Student: The target is a protein-tyrosine-phosphatase from Cytophagia: MINVLFVCYGNICRSPVAEGVFRVLIDEAGLNEQIQADSAGTASFHIGQLPDRRTRENALEHGLTLSHRARRLIGEDLAQFDYFVAMDETNLEAIEKLNYRSTGLYTTDTIFLLREFDPDVSDQPNVPDPYYEGPEVFEEVYQICLRCCRQLLTYLVQQHNLNERKNARVNE

The starting binder is a nanobody, numbered sequentially: QVQLVETGGGLVQPGGSLRLSCTASGFISRMYYYTWYRQAPGKQRELVAVISVKVGLANYTDSVRGRFTISRDNTKNMVYLQMNSLKPEDTAVYYCNVYGSTSWGQGTQVTVSS

Here is the predicted structure of the unmutated complex.
């Protein structure tokens, strides 16, 4: 089982969307027995809460129901997860600091910014934080998560020689 | 602190090819992307191609997709741009960069003219 953790600040507006989108993509590819996903936050303000109402409403417009309850990124996650995917550079730094305290290594090959997988031509490293913004930024977050998570899934399939259940044997 | 040196430009006929090279040296705290930009006379500098350093995912603007290929050599901190099927509209000074750098090299001139 390949375990993927998406990380943002509050775990209510960005990383739950990435998790939710990625779970749908895993299911569509028939990889539920090979990959799983979760999300966490670097802050504790929202622990136990559903994603922000605006985030949930935006996701639902795309047919996605978000039921994850916010939790804090903790040291035990480094042992339980294989990949860490940060929404922005501040989230990335928090993962790296936690990893350094646990392992003595500041970075690893398995800690990414989500937008390192962005197939759109862009030099922007961060998923915007929509918390203080209007509906257009919530939609932008969804679209970034969708296109990046597609490339992340392709990357993991290639890195681990995974068999996509629906078409994997025919296309590989 | 980052030094960027672009090479490989020149004069070429329409339909021709060129390969640009870029060396990045000096201190770079985090390298997420190598990029190629170009600037035609009287125009703003525009993004042409990007490749993620760790993942190796390449992408392009629509005007060059299918004709240009970005690649990198992480062991040498080098990035390349293979330009095929060149058109007069590709005439520009080409610049490379790496995310986090505020410095620019002198660029390399590409001129596509019959």
């Amino acid at each position: 089982m390949i375990n993927v953790l998406f990380v943002c600040y509050g775990n209510i507006c960005r990383s739950p969307v990435a998790e939710g989108v990625f779970r749908v993509l895993i299911d569509e590819a028939g990889l539920n027995e090979q990959i799983q996903a979760d999300s966490a936050g670097t802050a504790s303000f929202h622990i136990g809460q559903l994603p922000d109402r605006r985030t949930r409403e935006n996701a639902l417009e795309h047919g996605l129901t978000l039921s994850h309850r916010a939790r804090r990124l903790i040291g035990e996650d480094l042992a339980q997860f294989d990949y860490f995917v940060a929404m922005d550079e501040t989230n990335l730094e928090a993962i790296e600091k936690l990893n350094y305290r646990s392992t003595g290594l500041y970075t690893t090959d398995t800690i990414f910014l989500l937008r390192e997988f962005d197939p759109d031509v862009s030099d922007q490293p961060n998923v915007p934080d929509p918390y203080y913004e209007g509906p257009e930024v919530f939609e932008e977050v969804y679209q970034i998560c969708l296109r990046c998570c597609r490339q992340l899934l392709t990357y993991l399939v290639q890195q681990h020689n995974l068999n996509e259940r629906k078409n994997a044997r025919v296309n590989e | 602190q980052v030094q960027l040196v672009e090479t490989g430009g020149g004069l070429v006929q329409p339909g021709g090819s060129l390969r640009l090279s870029c060396t990045a040296s000096g201190f770079i705290s985090r390298m997420y992307y190598y990029t190629w930009y170009r600037q035609a006379p009287g125009k703003q500098r525009e993004l042409v191609a990007v490749i993620s350093v760790k993942v190796g995912l390449a992408n392009y603007t629509d005007s060059v997709r299918g004709r240009f290929t970005i690649s990198r050599d992480n062991t040498k901190n080098m990035v390349y741009l293979q330009m095929n099927s060149l058109k007069p509209e590709d005439t520009a000074v080409y610049y490379c960069n790496v995310y986090g750098s505020t410095s620019w090299g002198q660029g390399t001139q590409v001129t596509v003219s019959s």

Tutor: Every structure and binding outcome here is a computational prediction, and none comes from an assay.

Student: In the first trial, binder R30 in CDR1, which forms a salt bridge with target E96, becomes tyrosine. Would R30Y be predicted to help or hurt?

Tutor: Neither, really. Y30 rests against E96 without the charge pairing, while binder K54 and N59 gain hydrogen bonds to the target's backbone. That salt bridge seems dispensable, and the starting design remains the current lead.

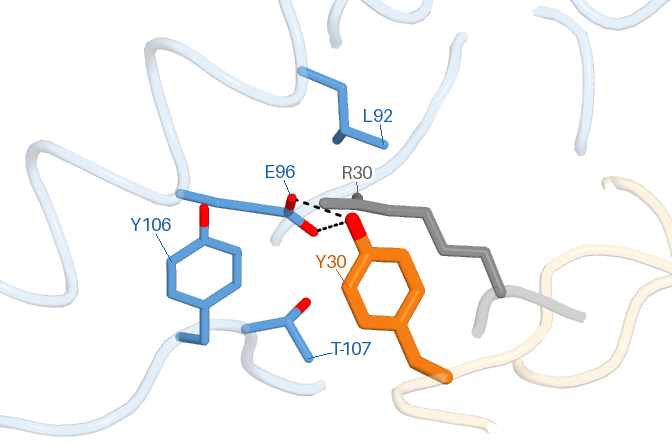
R30Y near target L92, E96, Y106 and T107, with the old side chain gray, the new one orange and target residues blue. Each close-up shows one of several predicted models, with close polar atoms joined by dashes; the description keeps to bonds found in a majority of the models.

Student: Next door, binder S29 has no steady contact with the target. Is S29K modelled as a tighter or a looser binder?

Tutor: Tighter, so the current lead takes it on. K29 only grazes target E93, and binder Y33 gains contact with target P125. Those contacts explain little, though positive charge may suit this acidic surface.

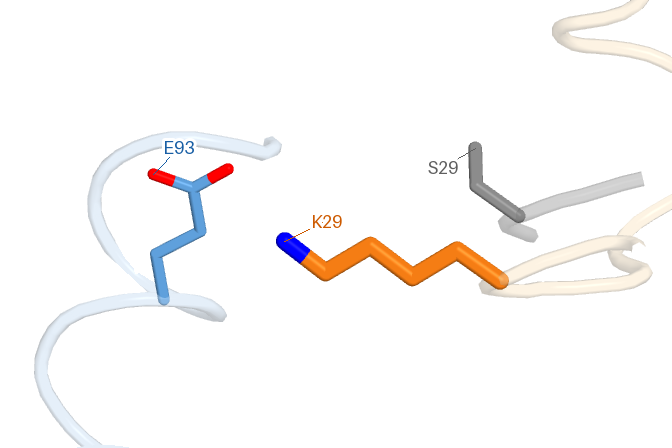
S29K beside target E93.

Student: In CDR2, binder N59 hydrogen-bonds to the backbone of target P119 and touches D120 and V121. In the predictions, does N59R help or hurt?

Tutor: It helps, and we keep it. R59 hydrogen-bonds to the backbone of target D118 and lies along P119, D120 and V121. A long, positive side chain probably suits this aspartate-rich loop, although no salt bridge appears.

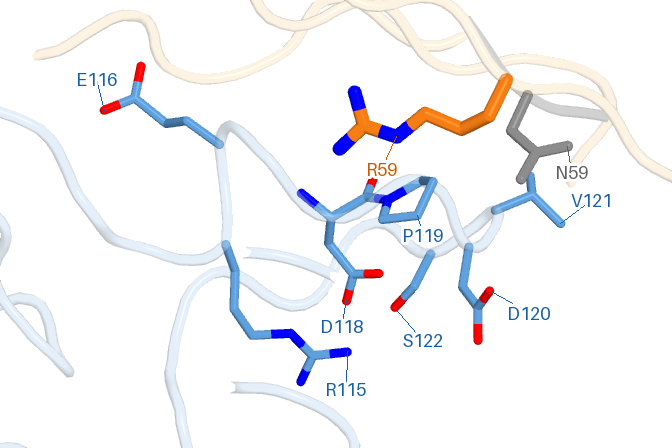
N59R with target R115, E116 and the loop from D118 to S122.

Student: Binder V55, also in CDR2, sits against target F112, F117 and Y155. I'm worried V55Y might wreck binding. Should I be?

Tutor: Yes, binding is predicted to be far worse, so valine stays. Y55 adds hydrogen bonds to target Q151 but leaves F112, and binder S52 loses its bond to the backbone of target E116. The ring may be too bulky for this aromatic patch.

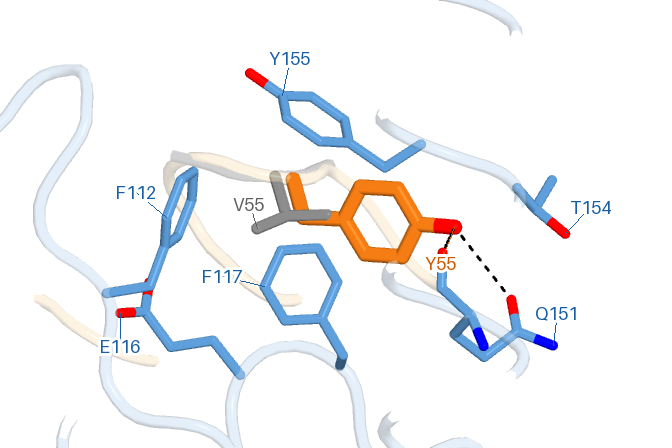
V55Y among target F112, E116, F117, Q151, T154 and Y155.

Student: Binder K54 hydrogen-bonds to the backbones of target T108 and I111 and touches D109 and F112. Could K54I give a tighter predicted hold?

Tutor: Yes, a far tighter one, and it joins the current lead. I54 gives up those bonds but still meets D109 and F112. CDR1 also rearranges: R30 swaps its salt bridge from target E96 to E116, and Y32 hydrogen-bonds to E96. A hydrophobic side chain may fit better beside F112, though the rearrangement could matter too.

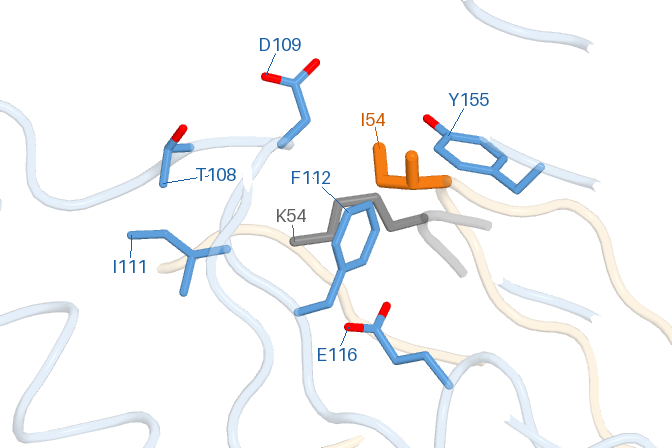
K54I with target T108, D109, I111, F112, E116 and Y155.

Student: In the current lead, binder V55 touches target F117. Would V55I be expected to raise or lower binding?

Tutor: Neither; it would likely leave binding about the same, so V55 remains. I55 keeps F117 and reaches target Y155. The site seems to accept one more carbon without rewarding it.

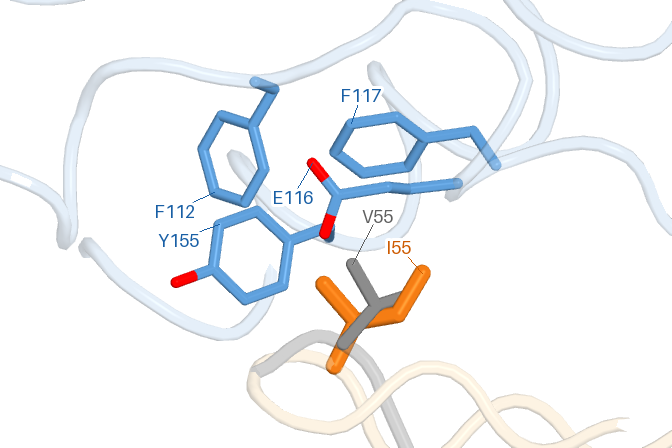
V55I with target F112, E116, F117 and Y155.

Student: In CDR3, binder Y99 hydrogen-bonds to target E89 and lies against it, L113 and P125. Would Y99F help or hurt the modelled interaction?

Tutor: Neither, and the current lead is unchanged. F99 loses the hydrogen bond, still touches all three residues and adds target L92. That suggests the ring matters more than its hydroxyl.

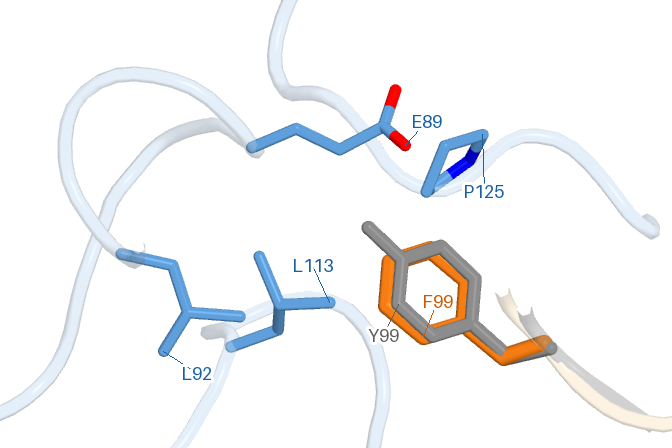
Y99F with target E89, L92, L113 and P125.

Student: Binder Y33 in CDR1 hydrogen-bonds to the backbone of target D123. Is Y33F a tighter or a looser binder in the predictions?

Tutor: Neither; it roughly matches the current lead, which keeps Y33. F33 settles against target R115 and E116 instead, and that packing may offset the lost bond.

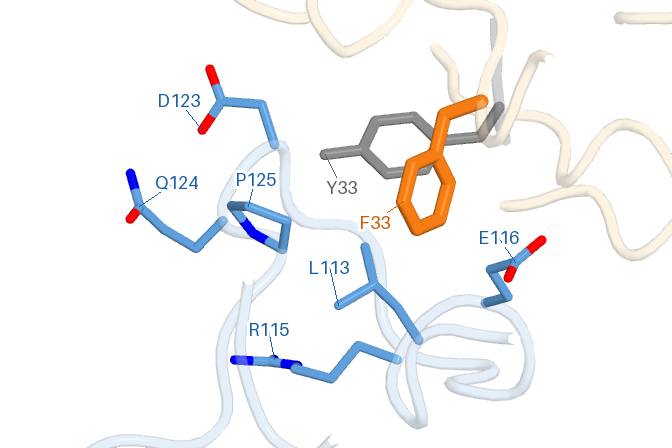
Y33F with target L113, R115, E116, D123, Q124 and P125.

Student: Binder Y32 touches target L92 and E116 and hydrogen-bonds to E96. Does Y32R help or hurt predicted binding?

Tutor: It helps, giving a new current lead. R32 keeps the packing, forms salt bridges with both E96 and E116, and hydrogen-bonds to target T107 and the backbone of I111. Arginine's broad, charged tip seems well matched to a site between two glutamates.

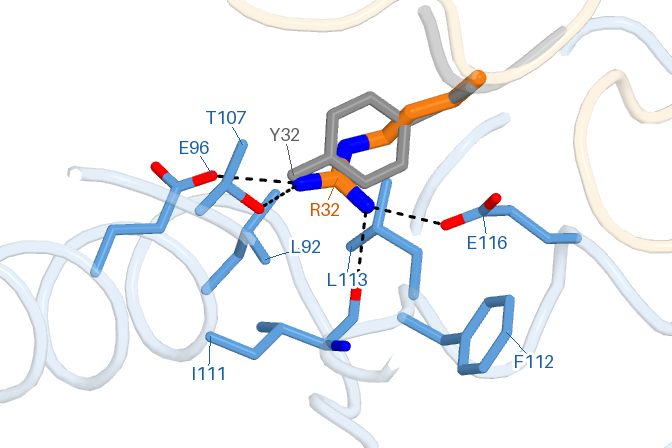
Y32R among target L92, E96, T107, I111, F112, L113 and E116.

Student: Binder R59 bonds to the backbone of target D118 and lies along P119, D120 and V121. I'm worried that reverting it with R59N might wreck binding. Should I be?

Tutor: Yes, the prediction is far worse, so R59 stays. N59 reaches only V121, bonding to its backbone. The binder shifts, and its Y33 and Y37 lose contacts with target D123. Arginine may help position the whole binder on this loop.

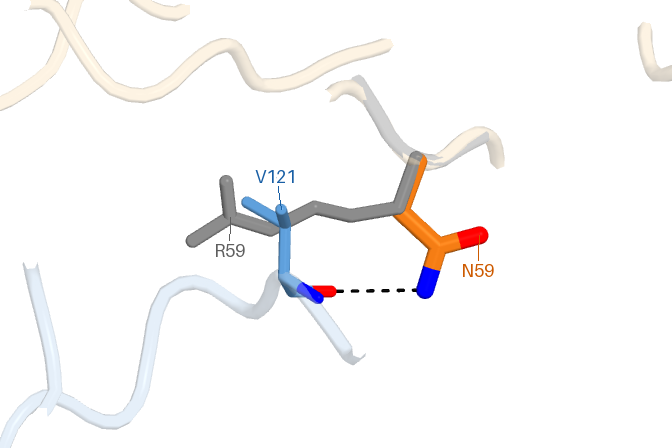
R59N near target V121, with the old binder overlaid on the new pose.

Student: Binder R32 pairs with target E96 and E116, bonds to T107 and I111, and touches L92. Could R32I give a tighter modelled hold?

Tutor: No, a looser one, and we drop it. I32 merely rests against target L113 and E116. Binder K29 also loses a salt bridge it has formed with E96, though R30 gains one. Hydrophobic contact apparently cannot replace arginine's polar network.

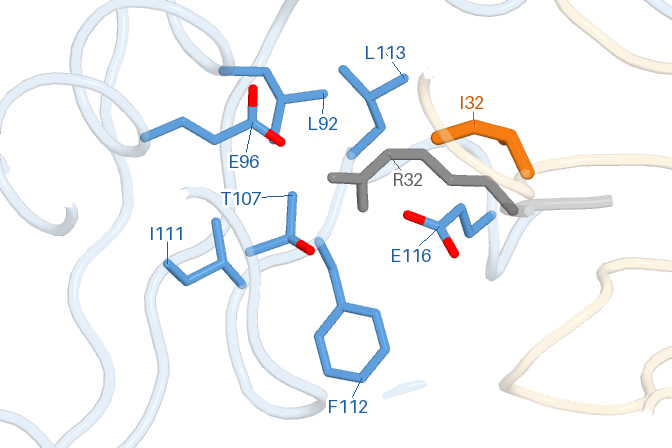
R32I with target L92, E96, T107, I111, F112, L113 and E116.

Student: R32Q puts a neutral, polar side chain into that same network. Would it be expected to raise or lower binding?

Tutor: Lower it, most likely, so the current lead stands. Q32 only touches target E116, and binder I54 loses contact with target D109. Glutamine can donate hydrogen bonds, but probably lacks the reach and charge to link the glutamates.

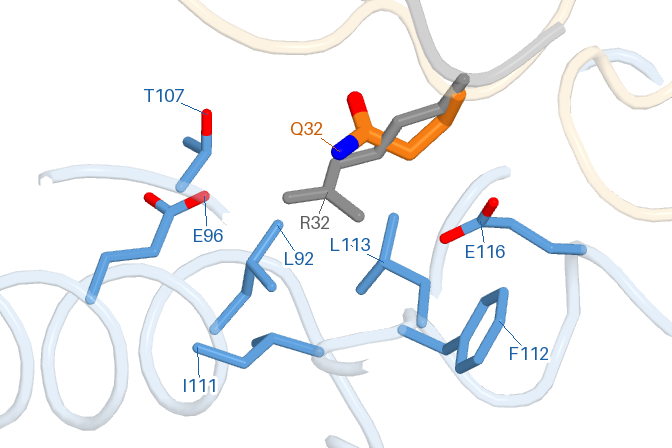
R32Q with target L92, E96, T107, I111, F112, L113 and E116.

Student: Would R32W, putting a large aromatic ring where arginine bridges those glutamates, be predicted to help or hurt?

Tutor: Hurt, and badly, so it is set aside. W32 touches target L92, L113 and E116 but makes no polar bonds. Binder Y33 and Y37 also lose contacts with target D123, so the bulk may disturb neighboring interactions.

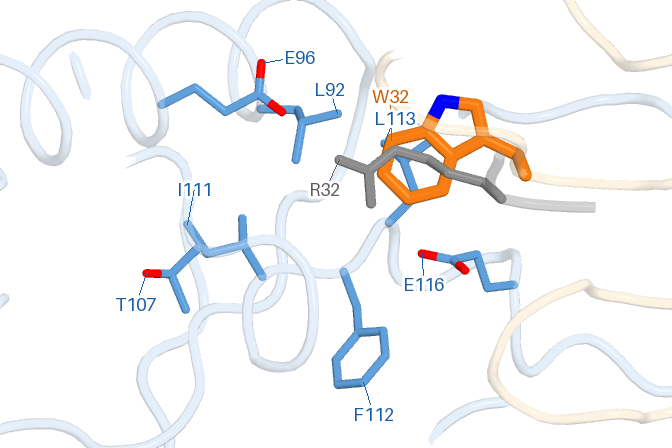
R32W with target L92, E96, T107, I111, F112, L113 and E116.

Student: Back to binder R59, which runs along the target loop from D118 to V121. Is R59Y computed to be a tighter or a looser binder?

Tutor: Much looser, and we keep R59. Y59 touches only V121, and binder Y33 and Y37 lose their hydrogen bonds to target D123. With asparagine also faring poorly, the loop seems to favor arginine's charge and flexible reach over size alone.

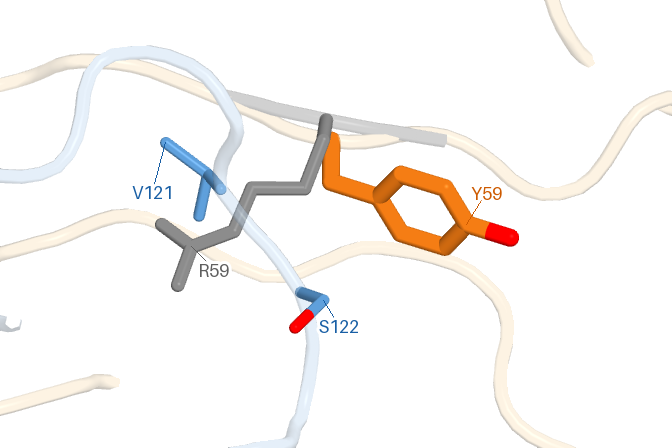
R59Y near target V121 and S122, with the old binder overlaid on the new pose.

Student: R32S puts a small side chain where arginine pairs with target E96 and E116. Does it help or hurt in the model?

Tutor: It hurts, and is not kept. S32 touches only E116 and is presumably too short to span the site. Binder R30 takes over from K29 in pairing with E96, which does not appear to compensate.

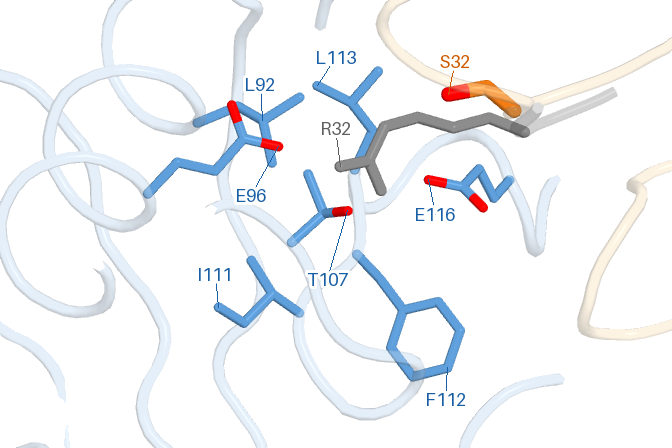
R32S with target L92, E96, T107, I111, F112, L113 and E116.

Student: R32H replaces that same bridging arginine with a polar ring. I'm worried it might wreck binding. Should I be?

Tutor: Binding is predicted to worsen, so R32 stays. H32 still touches target L92 and E116 and hydrogen-bonds to E116, but the salt bridges and the bonds to T107 and I111 are gone. Histidine is shorter and mostly neutral, which probably explains the loss.

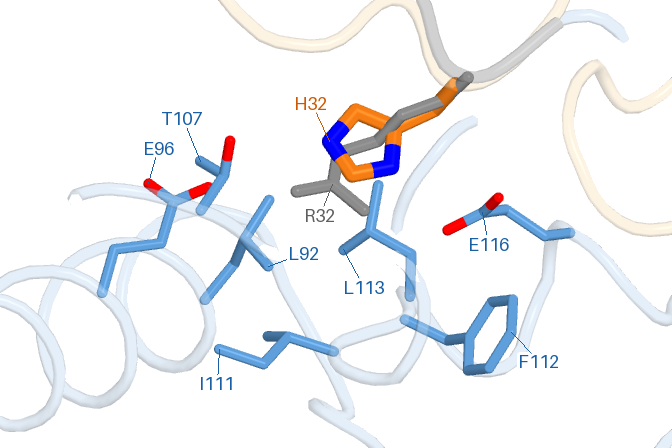
R32H with target L92, E96, T107, I111, F112, L113 and E116.

Student: Binder Y99 still bonds to target E89 and lies against L113 and P125. Could Y99I give a tighter predicted hold?

Tutor: No, a looser one, so the current lead stands. I99 keeps only P125, and binder R30 loses its salt bridge with target E116. Since phenylalanine is tolerated, an aromatic ring is probably what spans this patch.

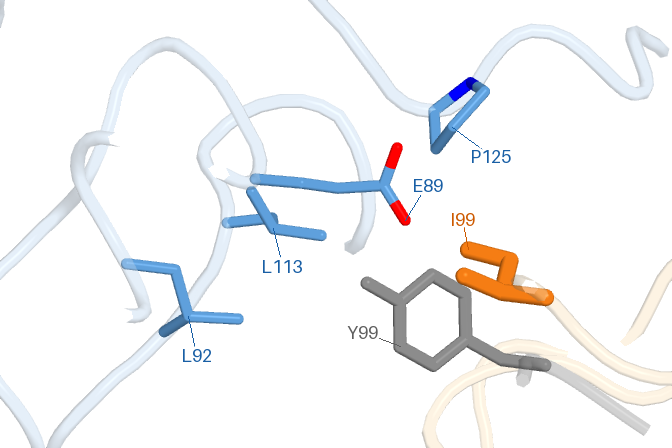
Y99I with target E89, L92, L113 and P125.

Student: Which design comes out best overall?

Tutor: The one carrying S29K+Y32R+K54I+N59R, predicted to bind far better than the start, with a confidently modelled interface: QVQLVETGGGLVQPGGSLRLSCTASGFIKRMRYYTWYRQAPGKQRELVAVISVIVGLARYTDSVRGRFTISRDNTKNMVYLQMNSLKPEDTAVYYCNVYGSTSWGQGTQVTVSS

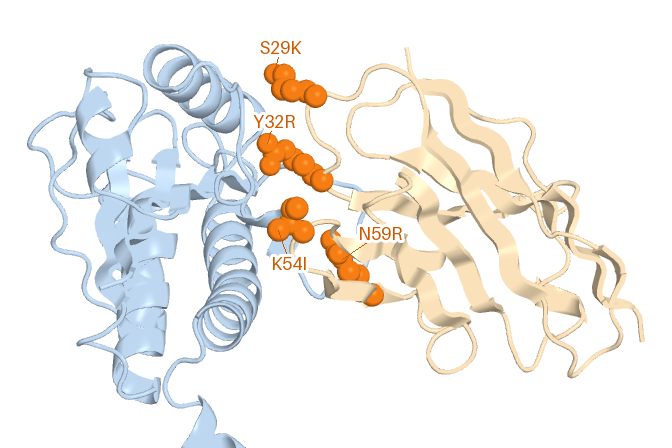
The final complex, with the target pale blue, the binder pale orange and side chains that differ from the start as orange spheres.

Student: So what does this target want from a binder?

Tutor: The predictions favor positive charge facing its acidic surface, above all binder R32 between target E96 and E116, and R59 along the loop from D118 to V121. Binder K29 and R30 add salt bridges to those same glutamates.

Beside target F112 and F117, they favor modest hydrophobic side chains: isoleucine at binder position 54 and valine or isoleucine at 55. Position 99 does best with an aromatic ring over target E89, L113 and P125, and the hydroxyls at 33 and 99 each seem optional. Binder framework residues Y37, L47 and T61 also contact the target's V121 to D123 stretch, but are untested.

The predictions argue against replacing arginine at 32 or 59, and against lysine at 54, tyrosine at 55 or isoleucine at 99.